User: The target is a DUF7662 domain-containing protein from an Actinomycetes bacterium, possibly just one domain of it.

Its sequence is: MTNELRWSARELKSELNRYEEELRAAGKTRNTINTYVQHPERFINWLEGRYRPTQADASWNPGPPAGGYDRATFGEGRMSGGTSRYDPLKRYLAERTDPVIHLSFGEIERIIGGPLPASARRHRPWWANERSGSHVHASAWMGAGRRTTNVDLNAAVVDFVR

The starting minibinder is: SREELERRLLEYFGGYEEVVSPESLKELGLSEETAKKIAEYVVESIEEVIEFSPSESAAIFRLISRLRSIPPEIGLKILRRIFLKED

This is the structural model for those sequences.
């Protein structure tokens, strides 16, 4: 048996529909869901012969994923959430012993080195303590052993509690 | 349970170190330096989705999405190796 031990493209399609349902149940908008499933759809289309990458590239940027730092020089092979742009926030929260850390959105942006997405400023569910979907931002604070509370979008502040 | 989910995810992604080693990735035409950086990123991505995903579906598609920063000619082949292991 050629053991497709894991998945066929057809099974991945079915599972992607289930994932979309999970994201919708978590309160994501259609546009946000489309963003999250875009690359999975590209992979499935490629498996089925409907997408061809154009060119291997000398222009590939081997730099780190989100967060704007070079993971190769950093020497971290650890299982932290250290590959996301929110990794500096995870580190900041994990290093402090305070039972409550109060941060403005501007302070969070300084910690991560870039702007929060519009969803963070408009939609309270962005701050939810959930592990479903593509919530890499929640993995940062939950991975630091904390949960968000007292989210105030008008004042642009949030608390991170243990 | 969280422990059961992690066990199942390790089984799903079992042997990932072999298929995403720098040696294995150099076969795709990458320099040694680039292969090491990509291998590190992929391993960390797998470990992160195992540790933090709430479901198998989330782990699968979070991993696929995390690899979008890798050029498609390389990243799609890595994803195929991880998900569609063939004898």
């Amino acid at each position: 048996m050629t053991n497709e031990l894991r998945w066929s493209a057809r099974e991945l399609k079915s599972e992607l529909n289930r994932y979309e349902e999970e994201l919708r149940a978590a309160g994501k908008t259609r546009n946000t869901i489309n963003t999250y499933v875009q690359h999975p759809e590209r992979f499935i289309n490629w498996l089925e012969g409907r997408y061809r990458p154009t060119q291997a590239d000398a222009s590939w940027n081997p730099g780190p994923p989100a967060g704007g730092y070079d993971r190769a020089t950093f020497g971290e092979g650890r299982m932290s959430g250290g590959t996301s742009r929110y990794d500096p926030l995870k580190r900041y929260l994990a290093e402090r012993t305070d039972p409550v850390i109060h941060l403005s959105f501007g302070e969070i942006e300084r910690i991560i080195g870039g702007p929060l997405p519009a969803s963070a400023r408009r939609h309270r569910p962005w701050w939810a303590n959930e592990r479903s979907g593509s919530h890499v931002h929640a993995s940062a604070w939950m991975g630091a052993g904390r949960r968000t509370t007292n989210v105030d979008l008008n004042a642009a502040v949030v608390d991170f509690v243990r | 349970s969280r422990e059961e989910l992690e066990r199942r995810l390790l089984e799903y992604f079992g042997g990932y170190e072999e298929v995403v080693s720098p040696e294995s990735l150099k076969e795709l035409g990458l320099s040694e330096e680039t292969a090491k950086k990509i291998a590190e990123y992929v391993v960390e991505s797998i470990e992160e989705v195992i540790e933090f995903s709430p479901s198998e579906s989330a782990a699968i598609f979070r991993l696929i999405s995390r690899l979008r920063s890798i050029p498609p000619e390389i990243g799609l082949k890595i994803l195929r190796r991880i998900f569609l292991k063939e004898d």

Where do they meet?

Model: At a site of helices and loops rich in aromatic residues, including the target's Trp7, Tyr19, Phe43, Trp46 and Trp60. The binder covers it mainly with helices 5 and 6. All structures and outcomes here are computed, not measured, with each effect drawn from comparing predicted interfaces.

User: Call the best design so far the parent. How does a candidate with Glu44→Arg + Phe52→Leu + Glu73→Ile + Arg80→Gly compare?

Model: The modelled interaction gets much weaker, and no reliable pose emerges. In the parent, Glu73 hydrogen-bonds to the backbone of target Ala56, and Arg80 rests against target Trp46 and Leu47. Losing those side chains may hurt, and glycine may loosen helix 6, but no single replacement can be blamed.

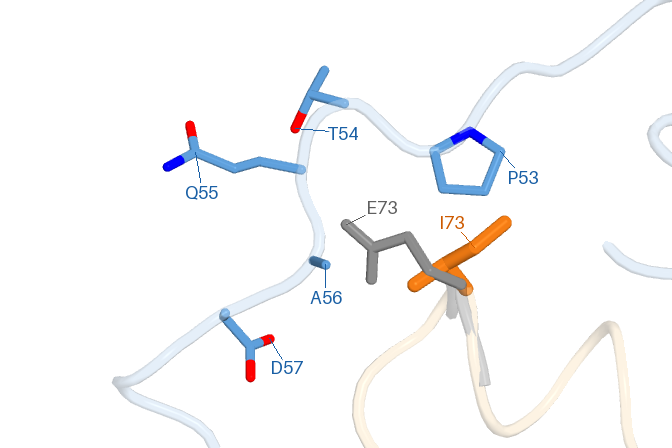
Glu73→Ile, overlaid on the parent's pose near target Pro53 to Asp57, with the old side chain gray, the new one orange and target residues blue. The close-ups each come from a single predicted structure, whose polar contacts are dashed; the text counts only contacts that most of the models share.

User: What about Ala58→Thr?

Model: Predicted strength is about the same, so the parent stays. Alanine, on helix 5, only grazes target Tyr19 and Glu22. Threonine leans on the first and hydrogen-bonds to the second as the pose shifts, without evident benefit.

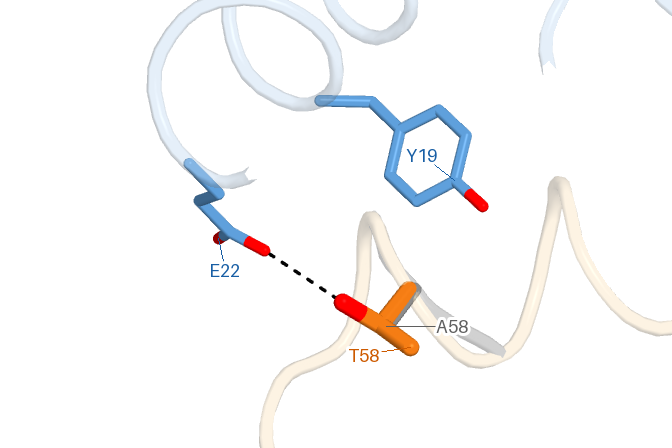
Ala58→Thr beside target Tyr19 and Glu22.

User: And Leu76→Phe?

Model: The modelled interaction gets stronger, and this candidate becomes the parent. Leucine, on helix 6, sits against target Phe43, Trp46 and Tyr51. Phenylalanine keeps those partners and also reaches target His39 and Arg42, so the larger ring probably fills this aromatic patch better.

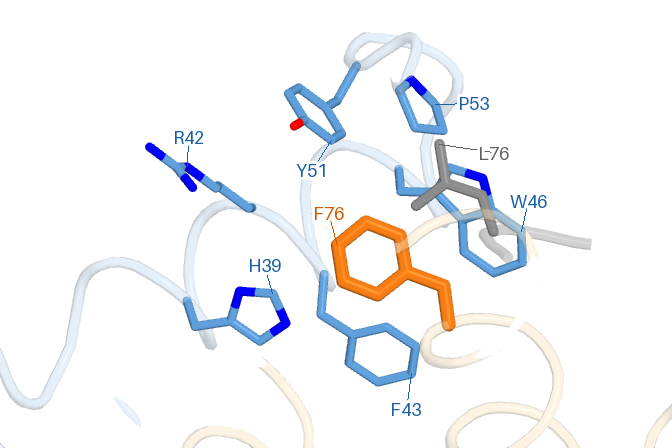
Leu76→Phe among target His39, Arg42, Phe43, Trp46 and Tyr51.

User: What happens with Ser55→Glu + Ser69→Val + Arg80→Leu + Leu84→Arg?

Model: Predicted binding is far weaker, with no dependable pose, and the set is dropped. The parent's loop residue Ser55 hydrogen-bonds to target Glu22, which a glutamate could repel. Arginine at 84 would put a charge where leucine meets target Trp7 and Leu47. Either could matter, but neither is isolated.

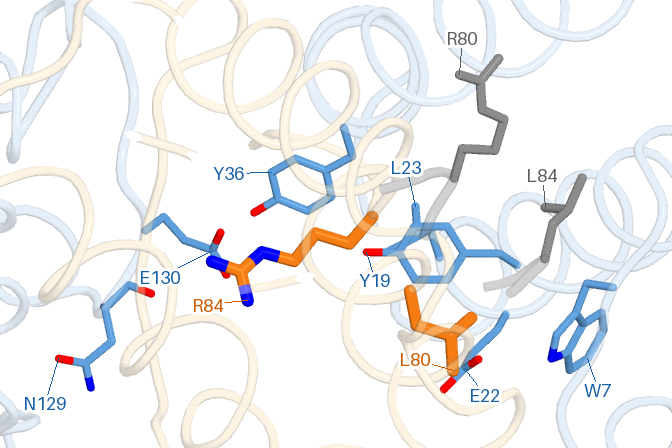
Leu84→Arg and Arg80→Leu, overlaid on the parent's pose, with target residues including Trp7, Tyr19 and Glu22.

User: Does Lys85→Ser change anything?

Model: The modelled interaction holds level, so lysine stays. In the binder's tail, it brushes target Leu5, whereas serine hydrogen-bonds to target Arg6. Neither that bond nor new contacts elsewhere in the shifted pose bring a clear advantage.

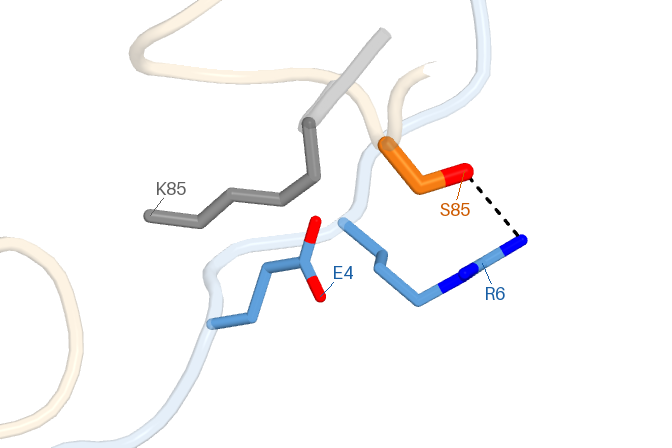
Lys85→Ser near target Glu4 and Arg6.

User: And its neighbour, Glu86→Lys?

Model: The prediction hardly moves, and the parent stands. Glutamate only skims target Arg6 and lysine finds no lasting partner, which may explain why reversing the charge matters so little.

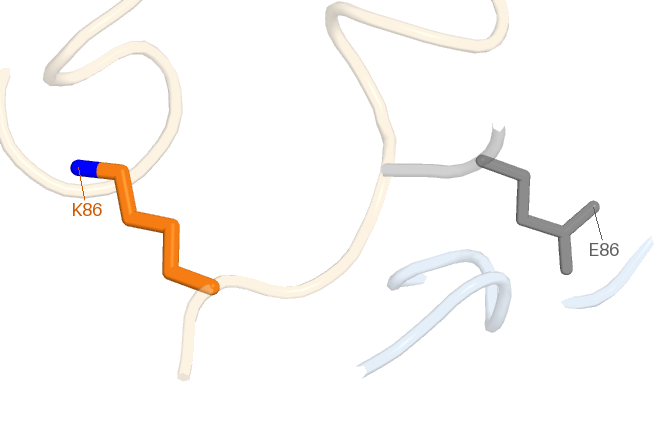
Glu86→Lys, with no target residue close enough to draw.

User: How does Pro72→Glu fare?

Model: It strengthens the modelled interaction and is carried forward. Proline, at the start of helix 6, touches target Pro53. Glutamate keeps that contact and adds a salt bridge to target Arg42, plus hydrogen bonds to target Tyr51 and the backbone of Thr54. Its carboxylate seems well matched to this polar edge of the aromatic patch.

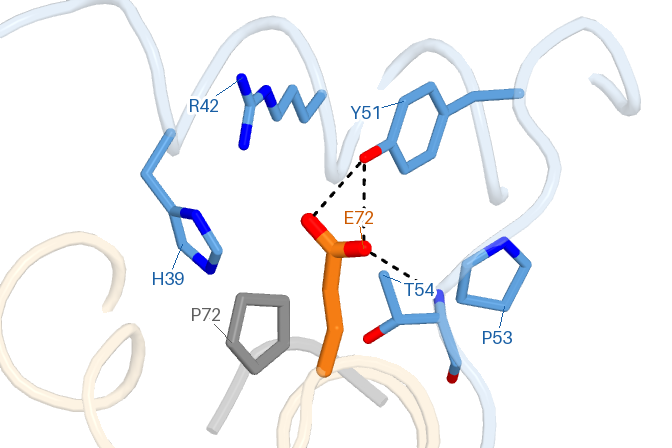
Pro72→Glu with target Arg42, Tyr51, Pro53 and Thr54.

User: What of Ile38→Leu + Phe52→Trp + Arg68→Ala + Phe83→His?

Model: A much weaker modelled interaction rules this candidate out. Trp52 gains a contact with target Phe74, and His83 stays against target Trp7. But the pose shifts, binder Tyr12 leaves that tryptophan, and hydrogen bonds to target Glu22 and Trp60 disappear. These losses may outweigh the gains, though their source among the replacements is unclear.

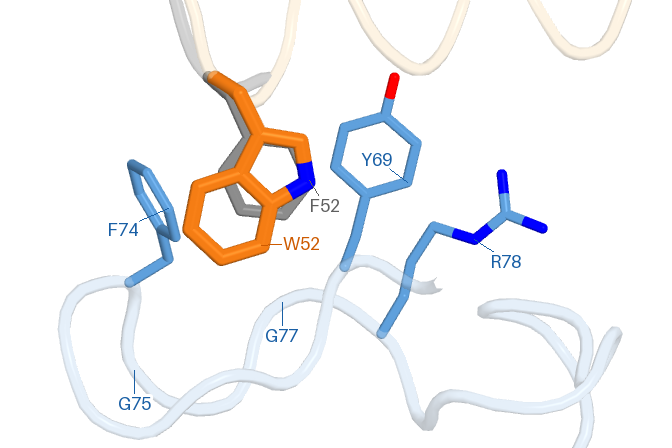
Phe52→Trp near target Tyr69, Phe74 and Arg78.

User: And Glu40→Asp?

Model: Predicted strength is essentially unchanged, so it is not adopted. Neither side chain at this helix 4 position makes consistent contact with the target.

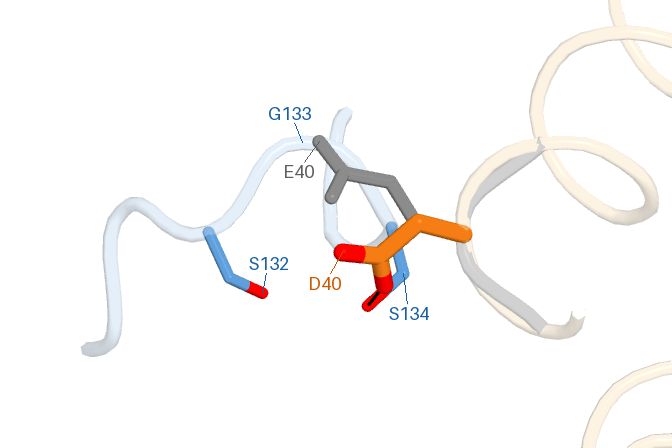
Glu40→Asp with target Ser132, Gly133 and Ser134.

User: What does Phe83→Leu do?

Model: It weakens the modelled interaction, so phenylalanine remains. On helix 6, Phe83 lies against target Trp7, and their backbones share a hydrogen bond. Leucine makes only glancing contact with target Arg6, Trp7 and Phe43, suggesting that the broad ring helps hold this target loop close.

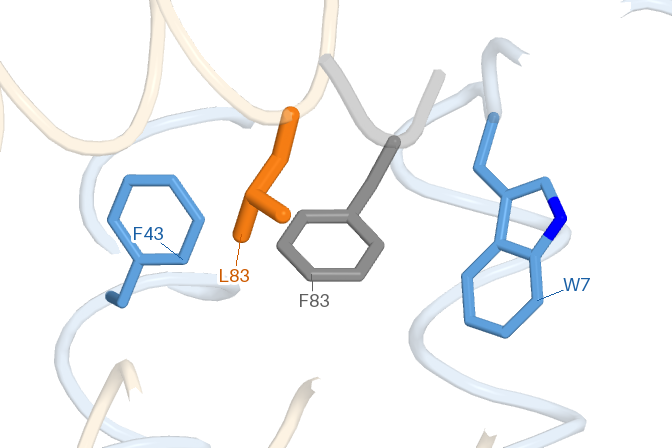
Phe83→Leu beside target Trp7 and Phe43.

User: How about Glu48→Met + Ile74→Phe + Arg80→Lys + Leu84→Ala?

Model: The modelled interaction comes out weaker, and the parent is kept. Met48 reaches target Met79, Phe74 meets target Trp60, and Lys80 retains arginine's partners. However, Ala84 loses leucine's contact with target Leu47, and binder Ser69 loses its hydrogen bond to target Trp60. Poorer packing at 84 is one possible cause.

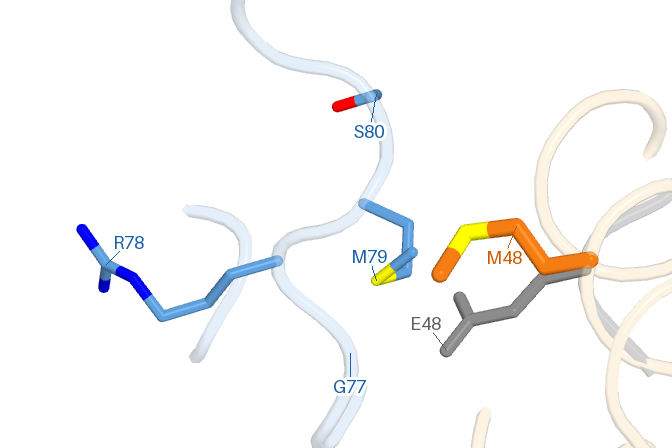
Glu48→Met near target Gly77 to Ser80.

User: And Ile82→Leu?

Model: Predicted binding weakens, so isoleucine stays. Neither residue steadily touches the target from this spot on helix 6. The pose shifts, but the contacts don't explain the result.

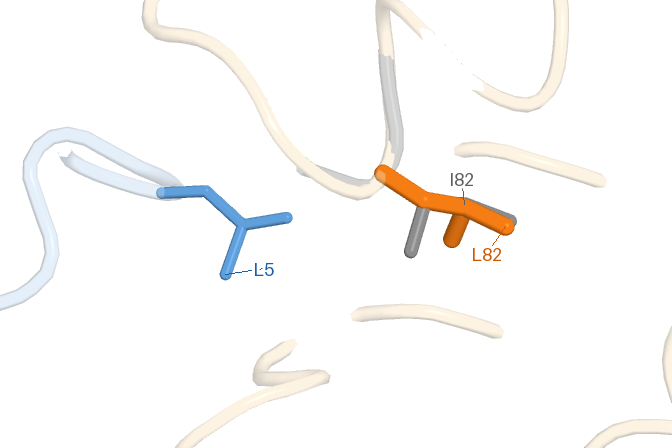
Ile82→Leu with target Leu5.

User: What comes of Tyr12→Arg + Thr34→Glu + Ser65→Asn + Arg66→Asn?

Model: The modelled interaction grows stronger, making this the parent. On helix 1, Arg12 keeps tyrosine's contact with target Trp7, while also reaching target Leu5 and hydrogen-bonding to the backbone of Arg6. Asn65 preserves serine's bond to the backbone of target Tyr36 and adds contact with target Pro40. Binder positions 34 and 66 lose contact, while Phe13 and Glu56 now meet target Trp7. Fuller coverage of that tryptophan may help, but the credit belongs to the whole set.

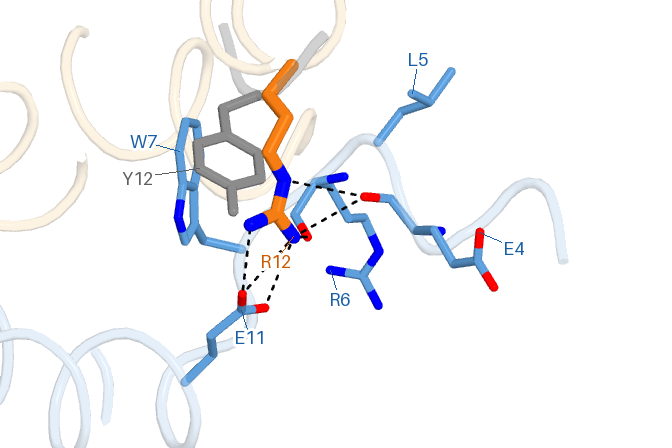
Tyr12→Arg beside target Leu5, Arg6 and Trp7.

User: How does Glu73→Asp compare?

Model: The modelled interaction is much as before, so glutamate is retained. Both touch target Pro53. Aspartate adds target Thr54 and Gln55, but lost contacts with target Trp7 and Trp60 may offset that.

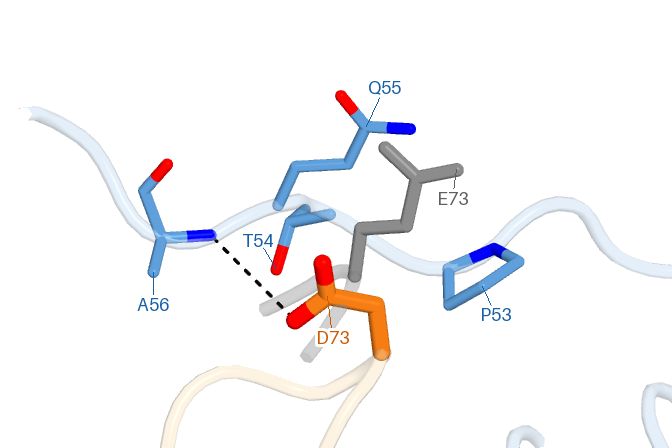
Glu73→Asp along target Pro53 to Ala56.

User: And Glu44→Arg alone?

Model: It leaves predicted strength about even and is not kept. Arginine reaches from helix 4 to target Pro65, where glutamate has no regular partner. This hints that it does not drive the large loss in its earlier combination, although the parent differs.

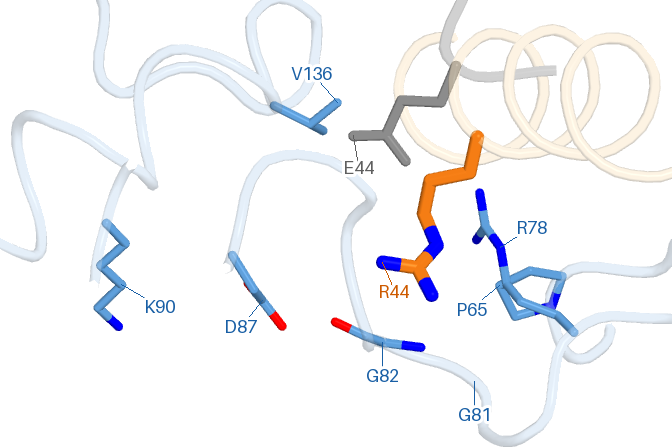
Glu44→Arg with target residues including Pro65 and Arg78.

User: Which design is best overall?

Model: The one carrying Tyr12→Arg + Thr34→Glu + Ser65→Asn + Arg66→Asn + Pro72→Glu + Leu76→Phe. Its modelled interaction is far stronger than the starting design's, and its interface is confidently predicted.

Its sequence is: SREELERRLLERFGGYEEVVSPESLKELGLSEEEAKKIAEYVVESIEEVIEFSPSESAAIFRLINNLRSIPEEIGFKILRRIFLKED

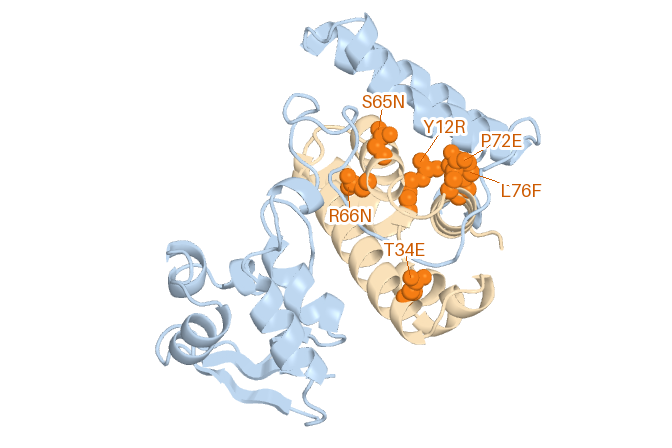
The final complex, with the target pale blue, the binder pale orange and side chains that differ from the start as orange spheres.

User: So what does this target want from a binder?

Model: The predictions favor a hydrophobic centre with matched polar edges. On the binder, that means phenylalanine at 76 against target Phe43, Trp46 and Tyr51, phenylalanine at 83 against target Trp7, and glutamate at 72 facing target Arg42. Binder Phe61, Ile64 and Leu79 add nonpolar packing, though they are never varied. Arg12 and Asn65 offer hydrogen bonds to the target's backbone, with support only as part of a group.

The predictions argue against leucine at binder positions 82 and 83. They also suggest caution with Arg80 and Leu84, whose replacements appear only in combinations with weaker modelled interactions. Extra peripheral contacts, as at 44, 58 and 85, bring no clear predicted gain.